Biochemist: The target is a NifU family protein from Erysipelotrichaceae, possibly just one domain: MNEKKVEKVLDKIRPYIQRDGGDVTLDHLQDDIAYVRFHGACVGCMSLDATFYGGIRDLLLEELPQLRDVRIISDNMY

The starting binder is a nanobody, numbered sequentially along its chain: QVQLQESGGGLVQAGGSLRLSCAASGNIVKDNAVGWYRQAPGKEREFVASIFGFGGRNYADSVKGRFTISRDNAKNTVYLQMNSLKPEDTAVYYCAVALRILGFSAGSIDYWGQGTQVTVSS

Predicted complex (target, then binder):
């Protein structure tokens, strides 16, 4: 699994997050686990909403079946 | 102004299936978070399933593997296929839309439908 493949899938998500003033990046890959970070004014809201996290995880695992898991790293502050 | 019209509810025996539909006014299903909540008598409204504009889906643990959310962007419609229904699935099912896609928690919902009754007999 390489980071470019993960970033390509994140590009499908990123416009929706950027519309609301945020951003999403791949922080790192470790042991086929993608650690995804959210940025911007509503980071705490995004990082705490299980339904949104579940949606992100669902897309990444569906598109990238080599991934074992997706984990959210949140900045609880701006 | 968004109007949501649910359909497909009814009475079904345990183990049966129903398909709920939610037709939205305005072209809003493609770009927003849309999904379903339900409320059983005497209980708080609870999350069932959501589909986000980017295509990701989420399900409550109690329905995973039995319910499938899907959408038809051309018809501006969201569906909930409910299989292997149980008496505890009995509730009014509400279609919901969050115009900001930062989440689908109840506090994030901008529009609610009127609800459609689903009754599962044992």
């Amino acid at each position: 699994m390489n980071e470019k493949k993960v970033e390509k899938v994140l590009d499908k998500i990123r416009p929706y997050i950027q519309r609301d003033g945020g951003d999403v990046t791949l922080d790192h890959l470790q042991d086929d686990i993608a650690y995804v970070r959210f940025h911007g004014a509503c980071v705490g809201c995004m990082s705490l909403d299980a339904t949104f996290y579940g949606g992100i995880r669902d897309l990444l695992l569906e598109e990238l079946p080599q991934l074992r898991d997706v984990r959210i790293i949140s900045d609880n502050m701006y | 102004q968004v109007q949501l019209q649910e359909s497909g509810g009814g009475l079904v025996q345990a183990g049966g299936s129903l398909r709920l539909s939610c037709a939205a006014s305005g072209n809003i299903v493609k770009d927003n978070a849309v999904g379903w909540y339900r409320q059983a008598p005497g209980k708080e409204r609870e999350f069932v399933a959501s589909i986000f504009g980017f295509g990701g889906r989420n399900y409550a643990d109690s329905v995973k593997g039995r319910f499938t959310i899907s959408r038809d962007n051309a018809k501006n419609t969201v569906y909930l296929q409910m299989n292997s229904l149980k008496p505890e699935d009995t509730a009014v099912y509400y279609c919901a839309v969050a115009l900001r896609i930062l989440g689908f928690s109840a506090g994030s919902i901008d529009y609610w439908g009127q609800g459609t009754q689903v009754t599962v007999s044992s």

Where is the site?

Structural biologist: It is mostly helical, spanning target residues K12 to D20 and A50 to L59, plus D49 in a loop. All structures and binding effects here come from computation, not measurement.

Biochemist: The first candidate makes G53L, G55S and G56P in binder CDR2. What do those glycines touch?

Structural biologist: G53 has a backbone hydrogen bond to target Y16, G55 has no consistent contact, and G56 grazes target G55, D58 and L59. Predicted affinity falls, and no reliable pose emerges. The loop may need glycine's small size or flexibility somewhere.

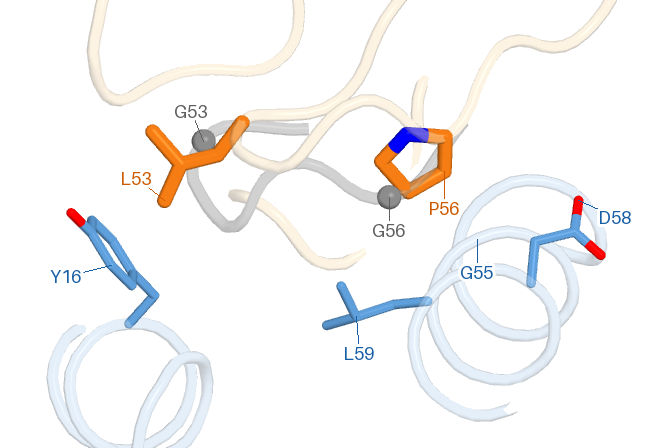
Binder G56P and G53L near target Y16, G55, D58 and L59, with old side chains gray, new ones orange and target residues blue. Dashes in these pictures mark polar contacts in a single prediction; the text counts only contacts that most of the models share.

Biochemist: What about K30Y with F54V?

Structural biologist: K30, in CDR1, brushes target Y16, while F54, in CDR2, packs against target I13, Y16, F52, G55 and I56. The pair is predicted to diminish binding greatly. The pose is uncertain, but valine is probably too short to fill that hydrophobic patch. K30Y could also contribute.

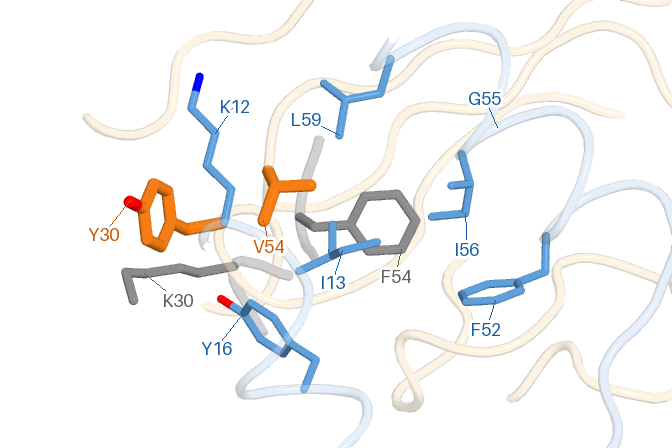
Binder F54V and K30Y near target I13, Y16, F52 and I56.

Biochemist: And G53H, R57N and N58W?

Structural biologist: Besides G53's bond to target Y16, binder R57 has a backbone hydrogen bond to target D58 and a salt bridge to E62, and binder N58 rests on target G54. The set is predicted to be harmful, with no dependable pose. Crowding or the lost charge might be responsible.

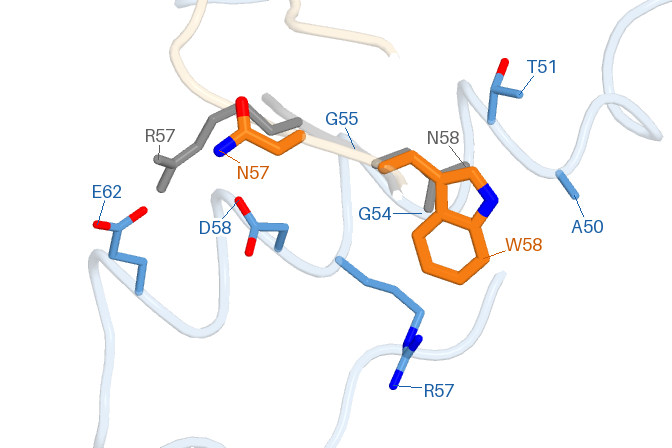
Binder N58W and R57N near target G54, D58 and E62.

Biochemist: Suppose the substitutions are F52L, G53Y and R57E.

Structural biologist: Those same contacts at 53 and 57 are involved, plus binder F52's packing on target T51, F52 and G55. Predicted affinity falls sharply. Without a trustworthy pose I can only infer that losing the ring, crowding 53 or placing glutamate near two target acids is costly.

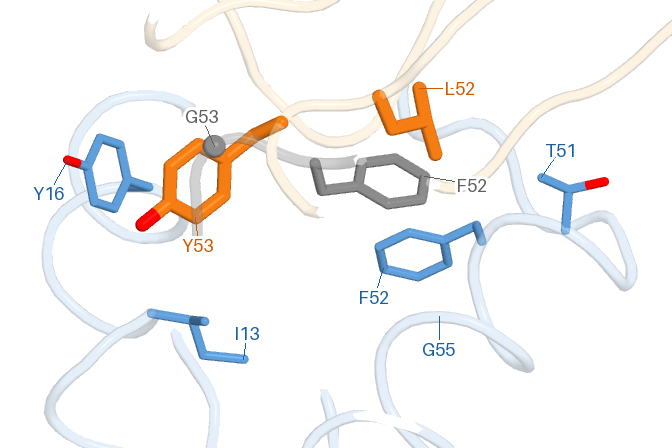
Binder F52L and G53Y near target Y16, T51, F52 and G55.

Biochemist: N32, in CDR1, only skims target R19. What does N32Y do?

Structural biologist: It is predicted to boost binding, so this becomes the current lead. Tyrosine packs against R19, although binder L99 loses its backbone hydrogen bond to that arginine. An aromatic face suits arginine's flat, charged end, which may explain the gain.

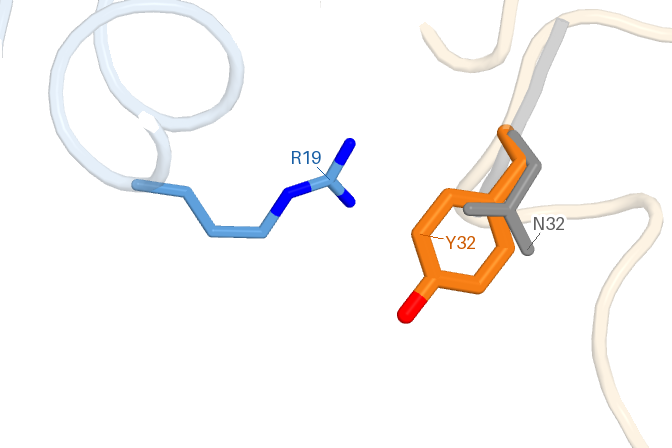
Binder N32Y beside target R19.

Biochemist: Now add R57K and N58Y.

Structural biologist: In the current lead, binder R57 forms salt bridges with target D58 and E62 and a backbone bond to D58. N58 lightly touches target A50, T51, G54 and G55. Predicted affinity rises, and both substitutions carry forward. Lysine keeps only the backbone bond, while tyrosine packs on T51 and G54. A ring can lie close over a helix glycine, perhaps outweighing the lost salt bridges, though neither substitution appears alone.

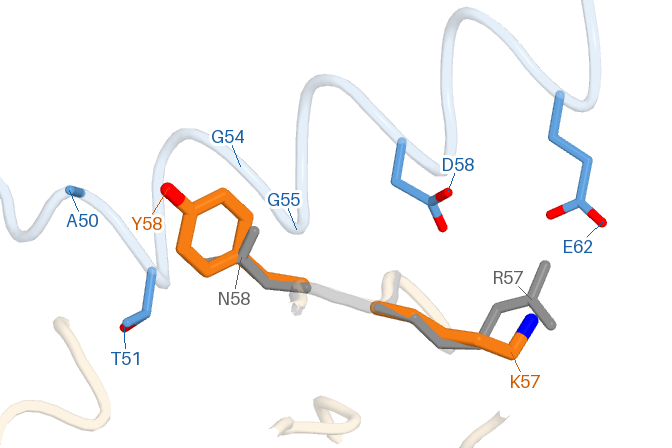
Binder R57K and N58Y near target T51, G54, D58 and E62.

Biochemist: Y32 lies against target R19. How does Y32L fare?

Structural biologist: It is predicted to be harmful. Leucine finds no lasting contact, binder K30 loses a backbone bond to target Y16, and binder I101 stops packing on target D20. In this setting, the ring seems to steady neighboring contacts too.

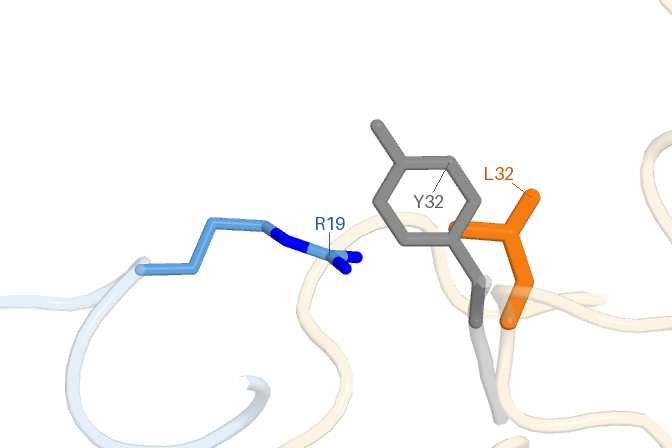
Binder Y32L beside target R19.

Biochemist: In CDR3, S105 hydrogen-bonds to target D49 through both backbone and side chain. What about S105T?

Structural biologist: That is predicted to be harmless, but no improvement, so serine stays. Threonine packs on D49 instead, apparently an even trade for the hydrogen bonds.

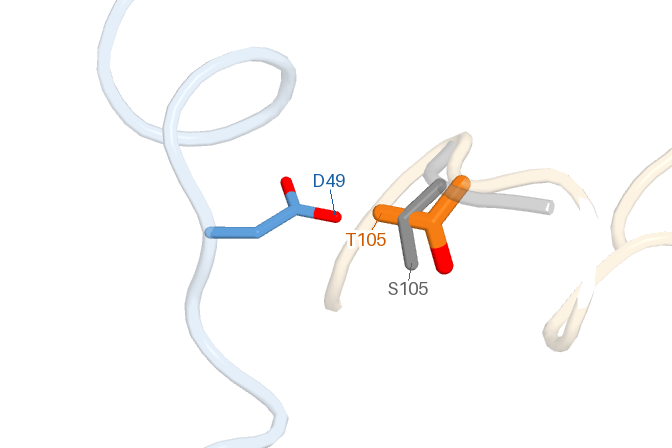
Binder S105T beside target D49.

Biochemist: And S105T combined with D31F and F104Y?

Structural biologist: Alongside S105's bonds to D49, binder D31 has a backbone bond to target R19, and F104 packs on target T51 and bonds to it through the backbone. Predicted affinity falls. F31 retains the R19 bond, T105 packs on D49, and Y104 makes backbone bonds to D49 and T51 but loses the packing. That loss might matter, though the substitutions can't be separated here.

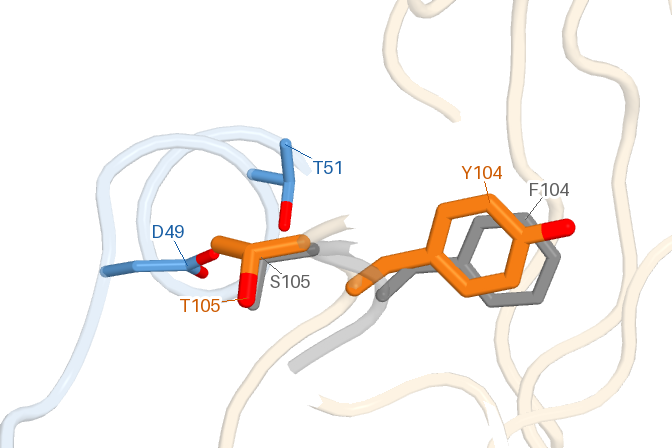
Binder F104Y and S105T near target D49 and T51.

Biochemist: Back in CDR2, what happens with G53Q, F54L and G55P?

Structural biologist: Binder G53 bonds to target Y16, F54 fills the hydrophobic patch, and binder G55 grazes target D58. This candidate is predicted to diminish binding severely, and its pose is unresolved. Leucine may not replace the ring's broad surface, and both glycine substitutions could distort the turn.

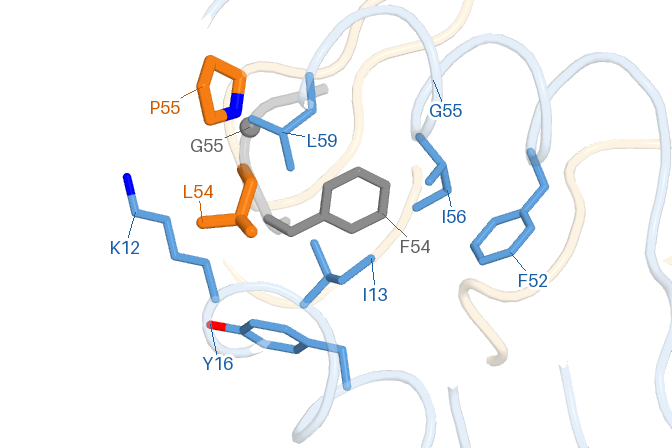
Binder F54L and G55P near target I13, Y16, F52 and I56.

Biochemist: What if Y32L and S105T come together, where the old residues contact target R19 and D49?

Structural biologist: The combination is predicted to be harmful. L32 only brushes R19, while T105 packs on D49 and keeps the backbone bond. Since S105T alone is neutral, losing tyrosine is the likelier cause.

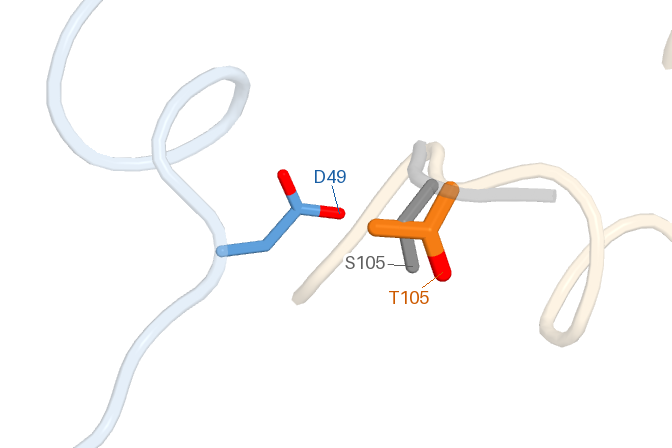
Binder S105T beside target D49.

Biochemist: R100, in CDR3, makes glancing contact with target D20 and C42. Does R100K matter?

Structural biologist: Predicted affinity holds about level, and arginine stays. Lysine still grazes D20, and keeping the positive charge probably makes this a mild swap.

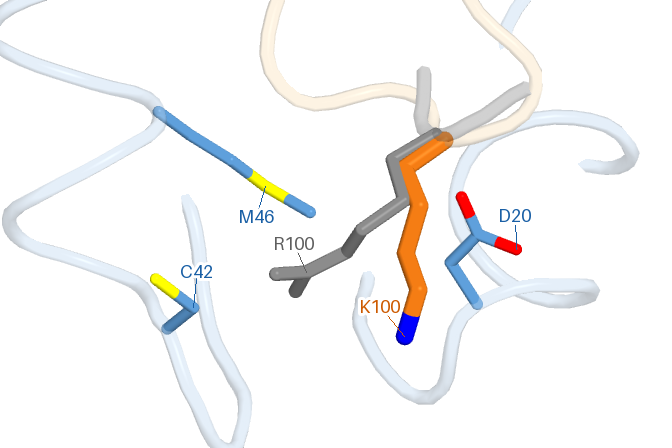
Binder R100K near target D20, C42 and M46.

Biochemist: How about R100L at that light contact, together with F52Y?

Structural biologist: Binder F52 sits against target T51, F52 and G55. Predicted affinity falls steeply. Tyrosine keeps that packing and adds hydrogen bonds to T51 and the backbone of target T51 and F52, while L100 skims D20. These contacts don't explain the drop. Burying a hydroxyl or removing a charge near D20 might be costly.

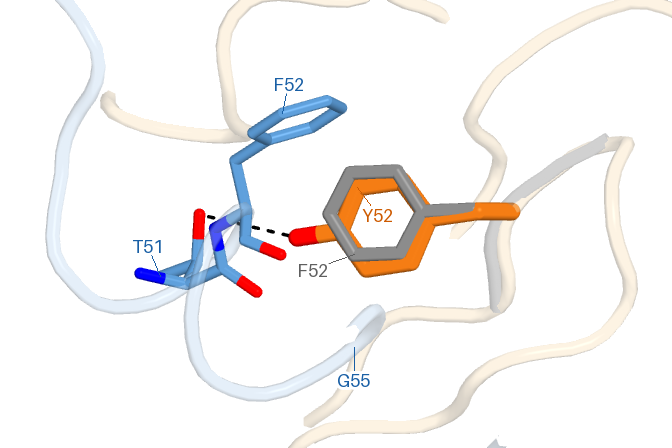
Binder F52Y near target T51, F52 and G55.

Biochemist: F104 and S105 hold target T51 and D49. What do F104I and S105N do?

Structural biologist: They are predicted to diminish binding. Isoleucine preserves the packing and backbone bond to T51, asparagine keeps a side-chain bond to D49, and binder L102 gains packing on target L48. The backbone bond to D49 disappears, but S105T alone loses it harmlessly, so the cause is unclear.

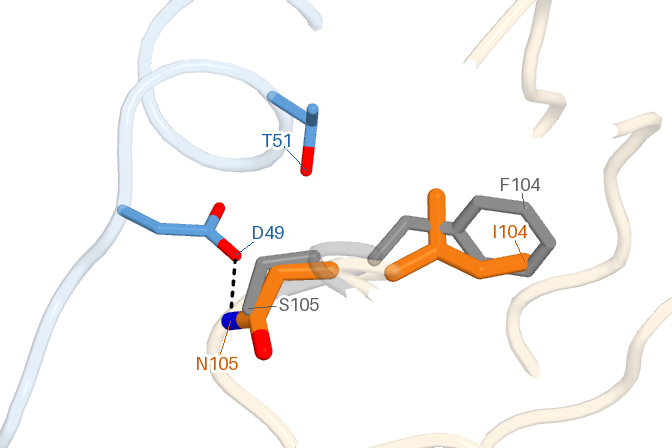
Binder F104I and S105N near target D49 and T51.

Biochemist: Take D31F, Y32L and S105T together.

Structural biologist: D31 has its backbone bond to target R19, Y32 packs on R19, and S105 bonds to target D49. The trio is predicted to be helpful and becomes the current lead. F31 merely grazes target Y16 and R19, but L32 now packs on target F52, and T105 on D49. Binder K30's backbone bond moves from Y16 to R19, binder V29 bonds to Y16, and binder F54 gains target L59.

Only D31F separates this from the unfavorable Y32L and S105T pair, yet it also belongs to an unfavorable candidate that retains Y32. I infer that F31 and L32 cooperate, resettling CDR1 so leucine reaches a hydrophobic partner.

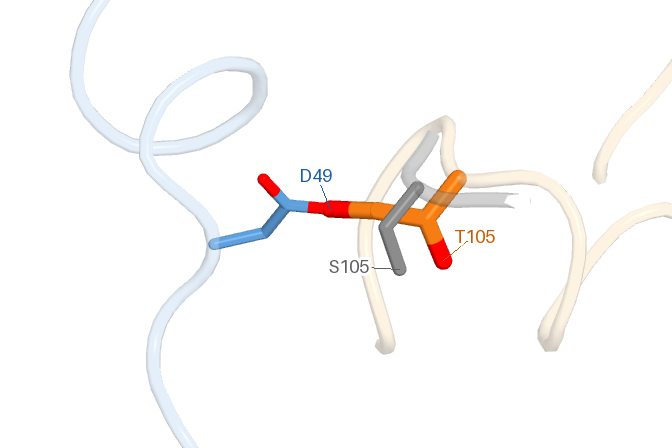
Binder S105T beside target D49.

Biochemist: From there, what about F104Y with G107R in CDR3?

Structural biologist: F104 now only brushes target D49 and T51, and G107 has no regular partner. The pair is predicted to be harmless, without displacing the current lead. Y104 makes no stable contact and R107 grazes D49 and T51, suggesting both positions are peripheral here.

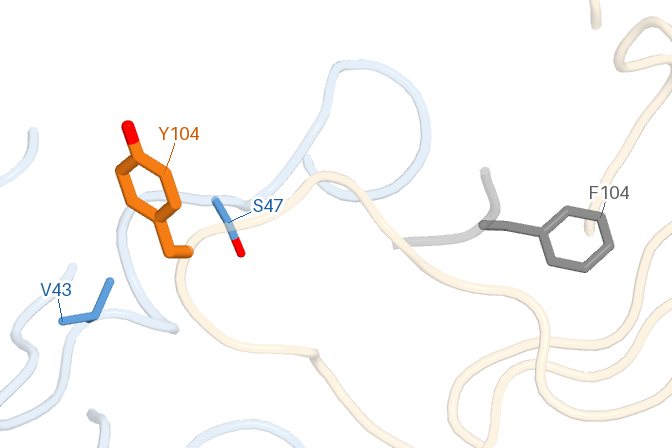
Binder F104Y near target V43 and S47, with the old binder overlaid on the new pose.

Biochemist: And F31I, F52V and G56K?

Structural biologist: F31 skims target Y16 and R19, binder F52 packs on target T51, F52 and G55, and G56 brushes target G55, D58 and L59. Predicted affinity falls. The pose changes: I31 packs on target I13, Y16 and L59, while K56 packs on target D49 and T51, forms a salt bridge with D49 and bonds to the S47 backbone. V52 has no steady partner, so losing that ring may unseat the original arrangement.

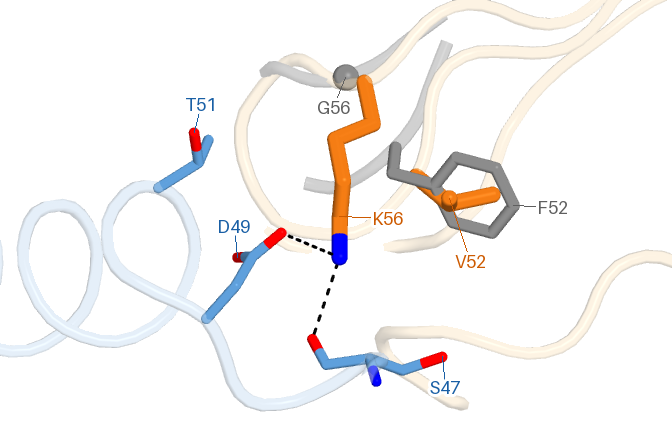
Binder G56K and F52V near target S47, D49 and T51, with the old binder overlaid on the new pose.

Biochemist: What does G107R do alone, given that the glycine has no consistent contact?

Structural biologist: Predicted affinity is essentially unchanged, so glycine stays. Arginine packs on target D49 and forms a salt bridge with it, but the cost of shedding water may cancel the attraction.

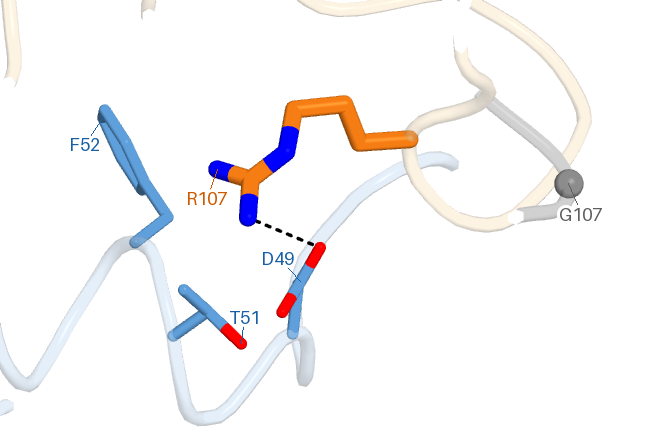
Binder G107R near target D49, T51 and F52, with the old binder overlaid on the new pose.

Biochemist: Which design comes out best overall?

Structural biologist: The one carrying D31F, N32L, R57K, N58Y and S105T. Its predicted affinity is far above the start's, and its interface is confidently modelled: QVQLQESGGGLVQAGGSLRLSCAASGNIVKFLAVGWYRQAPGKEREFVASIFGFGGKYYADSVKGRFTISRDNAKNTVYLQMNSLKPEDTAVYYCAVALRILGFTAGSIDYWGQGTQVTVSS

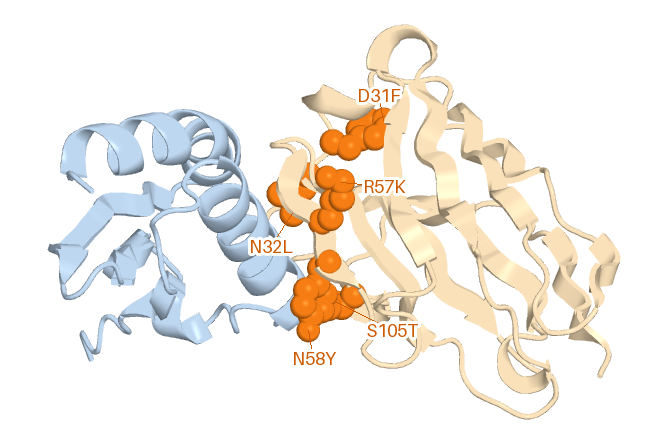
The whole final complex, target pale blue and binder pale orange, with side chains that differ from the start as orange spheres.

Biochemist: So what does this target want from a binder?

Structural biologist: The predictions favor aromatic rings against its helices: binder F54 in the patch around target I13, Y16, F52, I56 and L59, binder F52 and framework F47 at target T51, and binder Y58 over target A50, T51 and G54. Position 32 favors tyrosine against target R19 or, with F31 beside it, leucine against target F52.

Backbone hydrogen bonds surround that core, from binder V29 and G53 to target Y16, K30 and L99 to R19, and K57 to D58. Binder R100 forms a salt bridge with target D20, and binder I101 packs on target I17, D20 and F52. Serine or threonine suits position 105.

The predictions argue against replacing the binder's phenylalanines at 52 and 54 or its glycines at 53, 55 and 56, though that evidence comes entirely from combined substitutions. They also give no reason to add a salt bridge at target D49.